# Side-chain changes in a minibinder against a Legionella hydrogenase expression/formation protein

The binder covers a surface of the Legionella hydrogenase expression/formation protein that is built mainly from loops and helices. The loops present a proline, phenylalanines and lysines, while the helices add a tryptophan amid polar and aliphatic side chains. All structures and binding effects described here are computed, and none is measured experimentally.

Target sequence: MNDIRVLGIGSPFGDDQVGWHVVNLLKQQIGPDSGQLLITACDRPGTRILELMRSADKVFLIDAVMTGAPAGTLHYLKNEEIISFTNGLSTHGIGIIDAIEIGKALNELPKQIILYGIEIENVSKDFKLSKTLRRSIEETVDGLVKEIHDLLKIPK

Starting binder, 90 residues: MSEEDYEEPKEFKLRDYVFAYLGSMEDIFTGEIKVAAAVVYENPDIPGEFERAIQVIKKTKKEAIKKFLEEVKAQDPEVYELAKAELEKQ

Computed backbone of the complex, before any changes:
Amino acid sequence: MNDIRVLGIGSPFGDDQVGWHVVNLLKQQIGPDSGQLLITACDRPGTRILELMRSADKVFLIDAVMTGAPAGTLHYLKNEEIISFTNGLSTHGIGIIDAIEIGKALNELPKQIILYGIEIENVSKDFKLSKTLRRSIEETVDGLVKEIHDLLKIPK
Amino acid sequence: MSEEDYEEPKEFKLRDYVFAYLGSMEDIFTGEIKVAAAVVYENPDIPGEFERAIQVIKKTKKEAIKKFLEEVKAQDPEVYELAKAELEKQ
Repeated sequence: MNDIRVLGIGSPFGDDQVGWHVVNLLKQQIGPDSGQLLITACDRPGTRILELMRSADKVFLIDAVMTGAPAGTLHYLKNEEIISFTNGLSTHGIGIIDAIEIGKALNELPKQIILYGIEIENVSKDFKLSKTLRRSIEETVDGLVKEIHDLLKIPK
Repeated sequence: MSEEDYEEPKEFKLRDYVFAYLGSMEDIFTGEIKVAAAVVYENPDIPGEFERAIQVIKKTKKEAIKKFLEEVKAQDPEVYELAKAELEKQ
């Protein structure tokens, strides 16, 4: 396990910032990138997400979702669970799921993909991230720190 | 940090479907007001939806614009020239 990537997906607007805030806070806690670990913020990439995941051993995707659950609800989904999650989703966040389906059909996915989906509400064209997401961002970062530390402590 | 330091985002059209933004962003963990600069590539088929964005957040406007222009230049030199022309007026 030598190529781990954390991809915070989002935009500057409203709660769609949430994936970027997770990766920014994660970088502050873990420190600089290494040969084993890349932590980066991404745009909403469509199928370009497949390029960002190419050849990785494990990818963590951090993205905003709108499923009808209360804002701040955390979803933790592995591999096949990500595809199954699509039922009932709004159009927000569907793009990465379509890309993952395409990557699966093309046999181009990394061995392990985890989606940290954070439920949002504010989709305005302002730069205001809802303060109600503070705890969800912190909990997501805490989970990522634990998983990354476990992965990096297992030499192979 | 107080609401009087907050500036709403300014939008600058760089070309069809490409927009720059400059404005204040609150750090919800500390309450500090920072400055964000961004460029957004809007989906031509779905108004309001974007395909890509580049964003930089710094403590000051000067730092945000400087780092933002460096990031855009590295990724999209044509858009860099358009963004530089607009943001150097700020």

In the starting model, the binder's strands lie across target Pro12, Phe13, Trp20 and Phe127, and a binder loop reaches the target helix bearing Arg134. Each design is made from the running best, initially this starting binder, and compared with it.

## The second strand and the loops

Design 1 combines p.Ser24His, p.Phe29His and p.Phe50Leu. Binder Ser24, in the second strand, grazes target Phe127. In the binder's loops, Phe29 rests against target Leu25, Arg134, Ile137 and Glu138, and Phe50 against target Ser11, Phe13 and Arg44. The predicted grip on the target loosens greatly. No reliable bound arrangement emerges. A polar histidine may suit the leucine and isoleucine patch poorly, but the three effects cannot be separated.

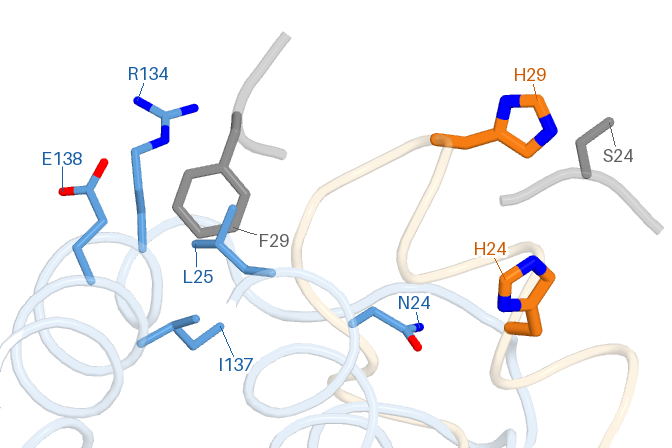
p.Phe29His and p.Ser24His are overlaid on the earlier pose, with old side chains gray, new ones orange, and target Asn24, Leu25, Arg134, Ile137 and Glu138 blue. Here and below, any dashes link polar atoms that lie close in one sampled model; some don't hold up in repeat predictions, and the text doesn't count them.

Design 2 introduces p.Tyr6Asp, p.Met25Asn and p.Arg52Val. The binder's loop residue Tyr6 touches target Lys128, its second-strand Met25 meets target Gln17 and Phe127, and its fourth-strand Arg52 lies against target Asp43. The modelling points to a probable loss in affinity. The variant's placement is uncertain, so reduced nonpolar packing is only one possible explanation.

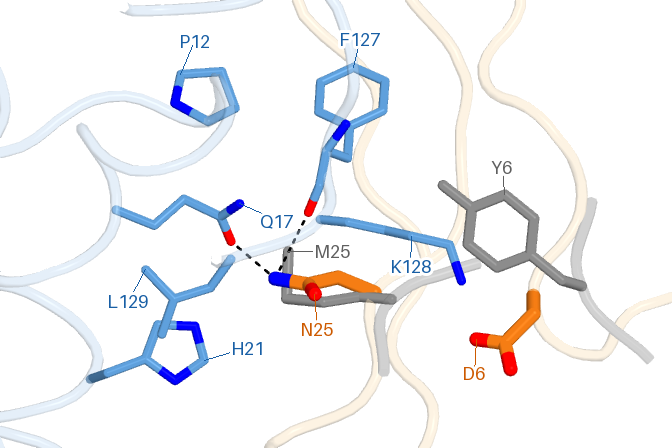
p.Met25Asn and p.Tyr6Asp are shown with target residues including Gln17, Phe127 and Lys128.

Design 3 makes p.Tyr21Val in the second strand, where the tyrosine contacts target Phe13 and Phe127. With this change, the binder is predicted to rank above the running best, and it takes over that role. Valine keeps both partners. Elsewhere, binder Glu11 gains a salt bridge to target Lys125 and binder Ile28 reaches target His21, while binder Gln55 leaves target Trp20. A compact, beta-branched residue plausibly suits the strand and lets it settle against the aromatic rings.

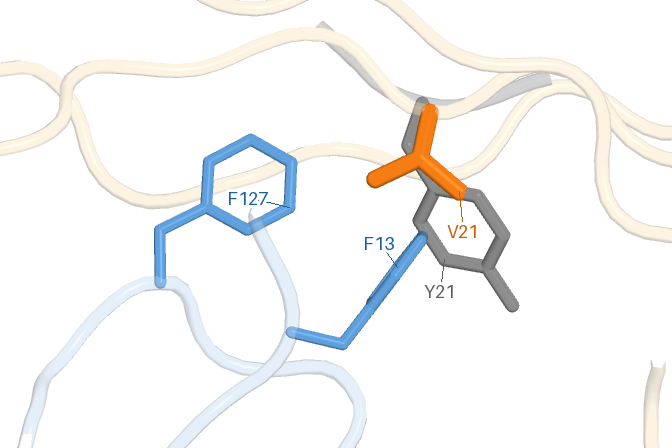
p.Tyr21Val is shown beside target Phe13 and Phe127, with the old binder overlaid on the new pose.

## The sheet facing the target's loops

Design 4 carries p.Glu11Met, p.Phe50Met and p.Arg52Met. In the running best, the binder's first-strand Glu11 pairs with target Lys125, and its Phe50 now touches target Phe13 and Lys125. Binder Arg52 contacts target Ser11 and Phe13 and forms a salt bridge with target Asp16, although it lies near the like charge of target Arg44. The combination is computed to be strongly unfavorable for binding. No dependable complex results, possibly because methionine can sustain neither ion pair.

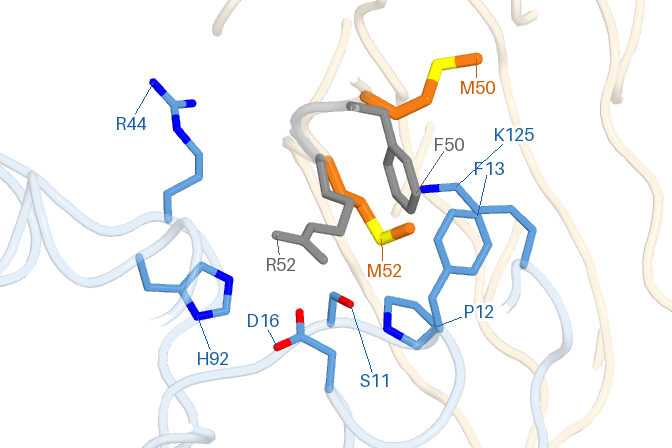
p.Arg52Met and p.Phe50Met are shown with target residues including Phe13, Asp16, Arg44 and Lys125.

Design 5 joins p.Glu11Phe, p.Met25Arg and p.Phe50Trp. Binder Glu11 and Phe50 both touch target Lys125, the latter also meeting target Phe13, while binder Met25 now lies among target Pro12, Gln17, Trp20 and Phe127. The predicted binding verdict is strongly unfavorable. The binder cannot be placed with confidence. A charge in largely nonpolar surroundings, added bulk or the missing salt bridge could each contribute.

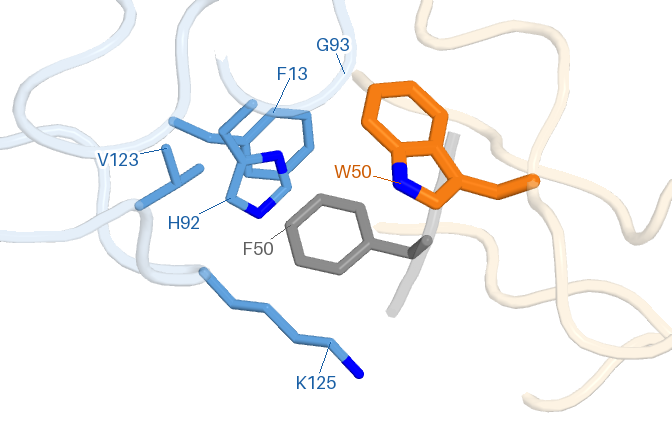
p.Phe50Trp is overlaid on the earlier pose near target Phe13, His92, Gly93, Val123 and Lys125.

Design 6 makes p.Glu26Ala, at a second-strand position that only brushes target Gln17 and His21. Carrying this change, the binder forms a modelled interaction far weaker than that of the running best. Its bound position is unresolved, and the glutamate's marginal contacts do not explain so large an effect.

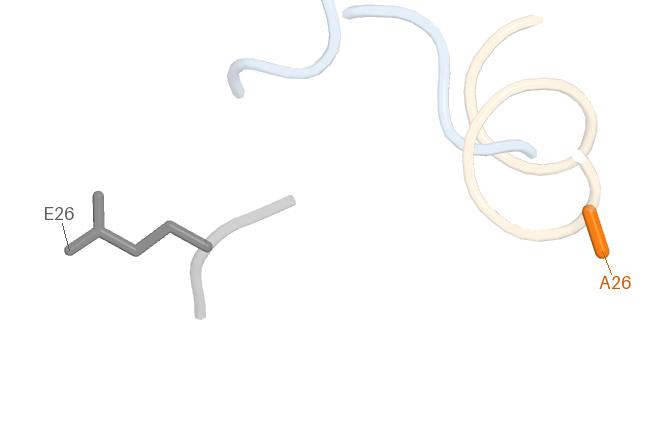
p.Glu26Ala is overlaid on the earlier pose, with no target residue near enough to draw.

Design 7 combines p.Glu11Val, p.Met25Arg and p.Gln55Trp. Binder Glu11 pairs with target Lys125, and binder Met25 has the largely nonpolar surroundings described above. The binder's fourth-strand Gln55 hydrogen-bonds to the backbone of target Gly10 and touches target Ser11, Pro12 and Asp43. The computed grip loosens sharply, and no trustworthy arrangement remains. Designs 5 and 7 both replace Glu11 and introduce Arg25 in the binder, which makes those changes suspects without isolating either.

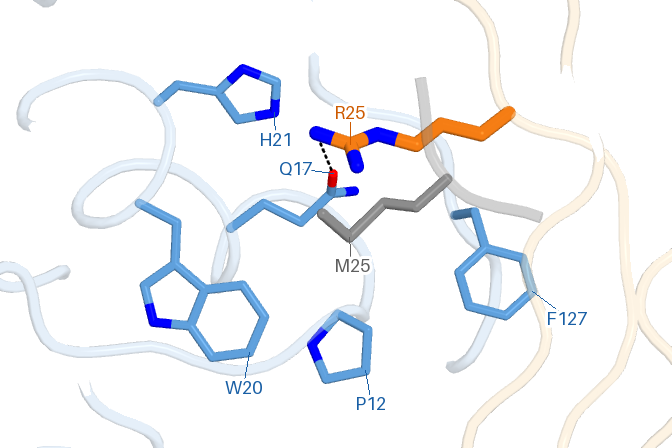
p.Met25Arg is shown among target Pro12, Gln17, Trp20, His21 and Phe127.

Design 8 makes p.Glu11Asp, shortening the binder's partner for target Lys125 by one methylene group. The likely result, by prediction, is a large loss in affinity. The model offers no reliable new contacts. Because the charge is preserved, reach may matter here, as may aspartate's lower preference for strands.

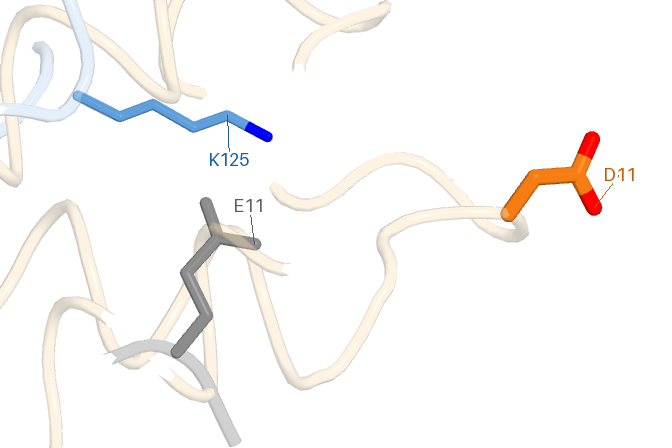
p.Glu11Asp is overlaid on the earlier pose beside target Lys125.

Design 9 introduces p.Ser24Arg where the serine makes glancing contact with target Phe127. The variant is expected to rank below the running best as a binder. Arginine likewise only skims that ring. Binder Phe19 gains target Lys125, but binder Met25 loses target Gln17 and Trp20, and binder Ala36 loses target Pro12. The long side chain seems to disturb neighboring packing while adding little of its own.

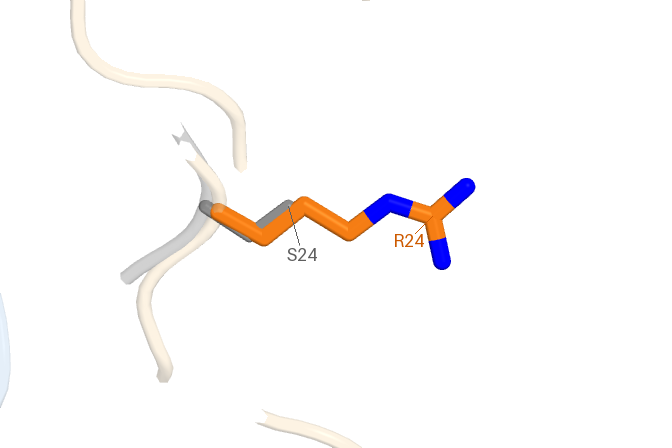
p.Ser24Arg is shown with the old binder overlaid on the new pose and no target residue near enough to draw.

Design 10 makes p.Glu11Arg, reversing the charge that faces target Lys125. The change is predicted to be unfavorable for binding. The arginine lies against target Phe13 instead, and the binder shifts, gaining contact between its Glu49 and target His92 but losing the salt bridge from its Glu42 to target Lys125. Charge repulsion is a plausible contributor. Since aspartate fares worse still, length or strand preference probably also counts.

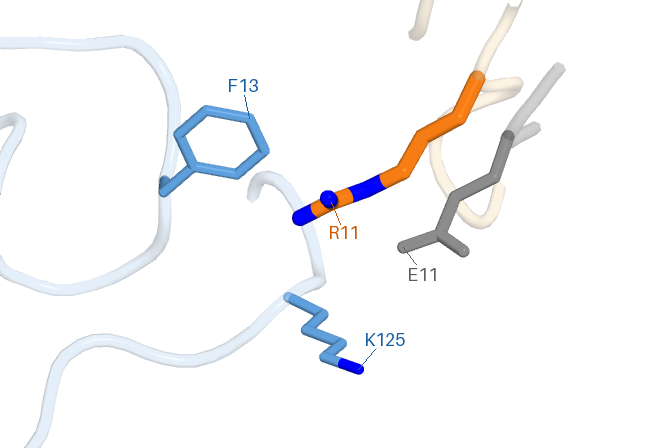
p.Glu11Arg is shown with target Phe13 and Lys125.

## The fourth strand and the preceding loop

Design 11 makes p.Ile57Val in the fourth strand, where the isoleucine rests on target Trp20. The computed verdict on binding is favorable, and the change joins p.Tyr21Val in the running best. Valine touches the same tryptophan, so the contacts do not explain the gain. The smaller branched side chain may simply fit more easily.

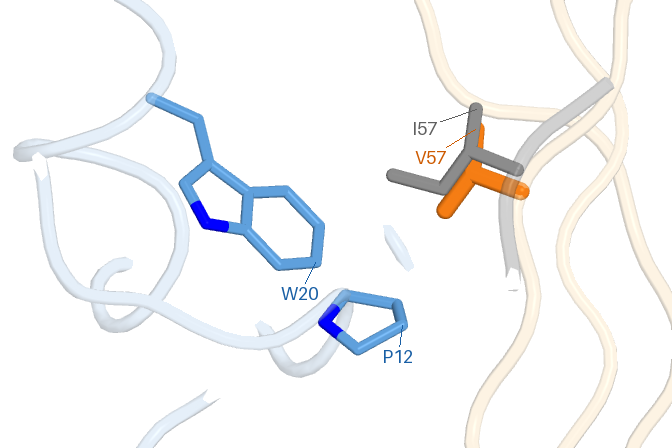
p.Ile57Val is shown with target Pro12 and Trp20.

Design 12 introduces p.Phe50Ile in the loop, whose phenylalanine now spans target Phe13, Val123, Ser124 and Lys125. With isoleucine here, the predicted interaction is weaker than that of the running best. Of those partners it keeps only Phe13, and the binder shifts. Binder Tyr6 gains target Lys128, but binder Glu11 parts from target Lys125 and binder Pro9 from target Phe127. In this background, isoleucine appears unable to bridge the two target loops.

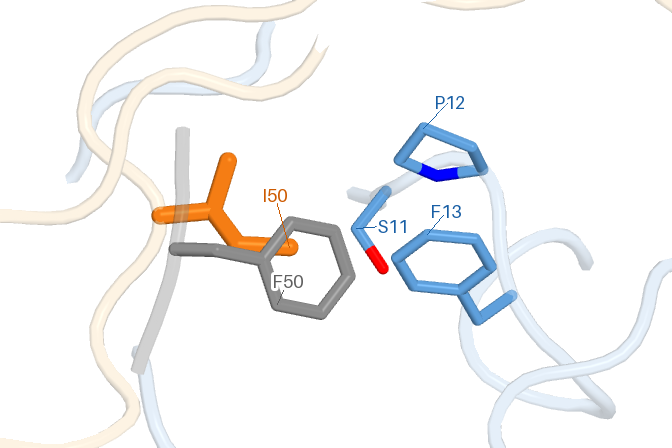
p.Phe50Ile is shown near target Ser11, Pro12 and Phe13, with the old binder overlaid on the new pose.

Design 13 combines p.Glu49Ser, p.Phe50Ile and p.Gln55Phe. The binder's loop residue Glu49 has no persistent target partner, its Phe50 bridges the loops just described, and its Gln55 bonds to target Gly10 beside Ser11, Pro12 and Asp43. The modelled grip tightens, and all three changes enter the running best.

Binder Phe55 gives up the hydrogen bond but keeps the other contacts and adds target Trp20. Binder Ile50 now reaches target Phe13, Ser124 and Lys125. That lysine gains packing from binder Val21 and Val40 while losing its salt bridge to binder Glu42. Because p.Phe50Ile alone is predicted to weaken binding, one or both of its companions probably offset or alter its effect. Aromatic packing against target Pro12 and Trp20 is a reasonable explanation, although no variant isolates it.

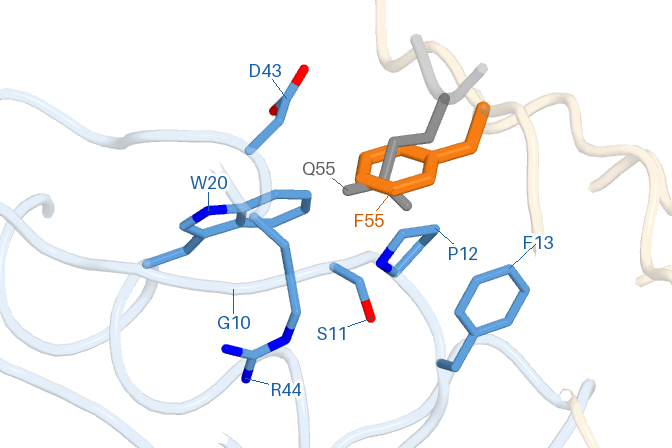
p.Gln55Phe is shown with target residues including Gly10, Ser11, Pro12, Trp20 and Asp43.

## The second and third strands

Design 14 pairs p.Asp27Tyr with p.Ala36Val. The binder's second-strand Asp27 scarcely reaches target His21 and Asn24, and its third-strand Ala36 sits on target Pro12 and Phe127. The prediction is a probable gain in affinity, and both changes are carried forward. Tyrosine lies along target Trp20, His21 and Asn24, while valine keeps alanine's partners. The backbone of binder Ile28 gains a hydrogen bond to target His21, and binder Thr30 gains one to target Asn24, although binder Met25 leaves target Pro12. The broad ring may help seat the adjoining loop on this helix, but neither change is tested alone.

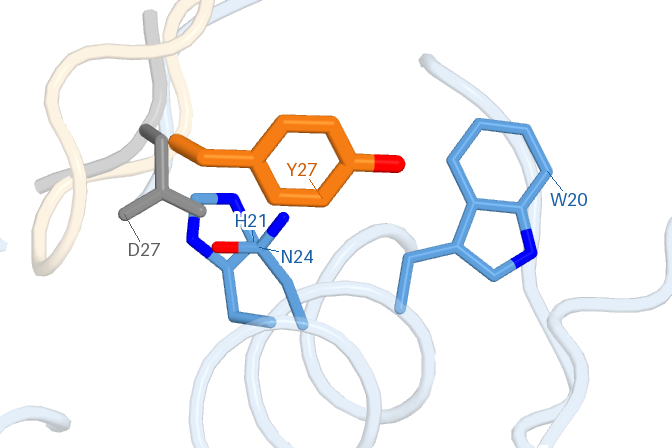
p.Asp27Tyr is shown with target Trp20, His21 and Asn24.

Design 15 makes p.Val36Ile, enlarging the side chain over target Pro12 and Phe127. In the prediction, this binder ranks alongside the running best, which is retained. The partners are unchanged, suggesting that the extra carbon is accommodated but adds little.

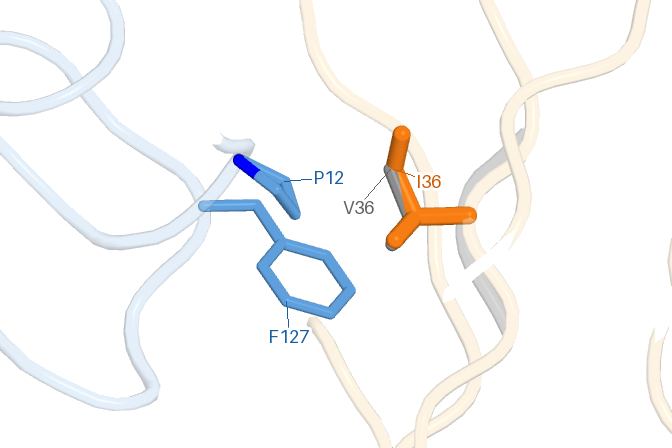
p.Val36Ile is shown with target Pro12 and Phe127.

Design 16 introduces p.Glu26Gly, removing a side chain that only grazes target His21. The change is computed to be highly unfavorable for binding. No credible placement is found, and the lost contact seems too slight to account for this. Glycine's flexibility could destabilize the strand, although that would not explain the alanine result.

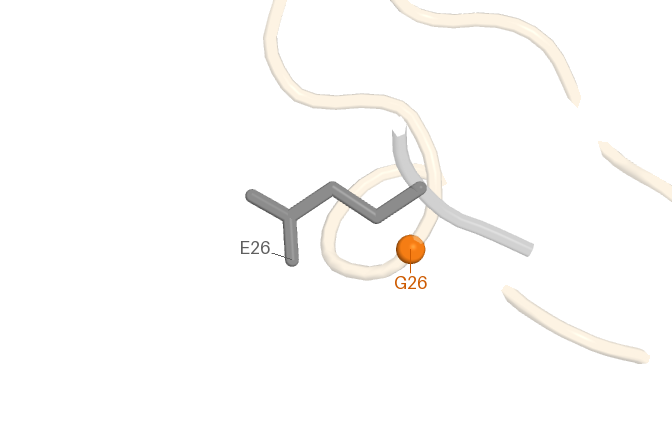
p.Glu26Gly is overlaid on the earlier pose, with no target residue near enough to draw.

Design 17 makes p.Glu26Ser at the same position on the fringe of target His21. The predicted binding verdict is neutral, and the running best keeps glutamate. Serine lightly touches target Gln17 and His21. Negative charge thus appears dispensable, and the contrast with alanine and glycine suggests that a polar side chain supports the local structure.

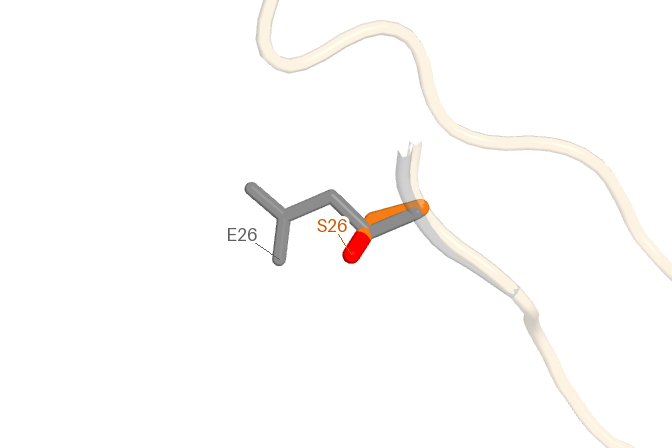
p.Glu26Ser is shown with no target residue near enough to draw.

## The interface as a whole

The best design overall is design 14, which carries p.Tyr21Val, p.Asp27Tyr, p.Ala36Val, p.Glu49Ser, p.Phe50Ile, p.Gln55Phe and p.Ile57Val. It is predicted to be a far better binder than the starting design, and its interface is modelled with confidence.

Final binder: MSEEDYEEPKEFKLRDYVFAVLGSMEYIFTGEIKVVAAVVYENPDIPGSIERAIFVVKKTKKEAIKKFLEEVKAQDPEVYELAKAELEKQ

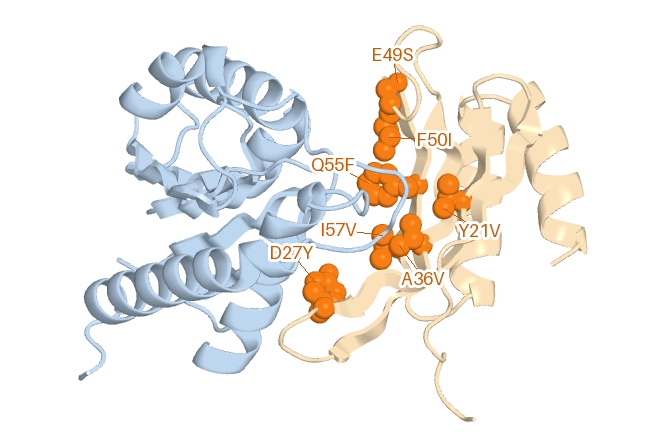
The final complex is shown with the target pale blue, the binder pale orange, and side chains that differ from the start as orange spheres.

The predictions favor a largely nonpolar binder face over target Pro12, Phe13, Trp20 and Phe127. Valine suits binder positions 21 and 57, and either valine or isoleucine suits position 36. Binder Met25, Tyr27 and Phe55 gather around target Trp20, while binder Ala38, Val40, Ile50 and Ala53 cover target Phe13. Support for binder Tyr27, Ile50 and Phe55 comes only from combined changes. Along the target's helices, the favored design keeps binder Phe29 against the aliphatic patch and makes hydrogen bonds through binder Ile28 and Thr30.

The predictions also favor glutamate at binder position 11, which still touches target Lys125 in the final model although without the salt bridge, and glutamate or serine at position 26. They disfavor aspartate or arginine at binder position 11, arginine at 24, alanine or glycine at 26, and isoleucine at 50 without its accompanying changes. More tentatively, since the evidence comes from combinations, they argue against polar or charged replacements for binder Met25 and Phe29.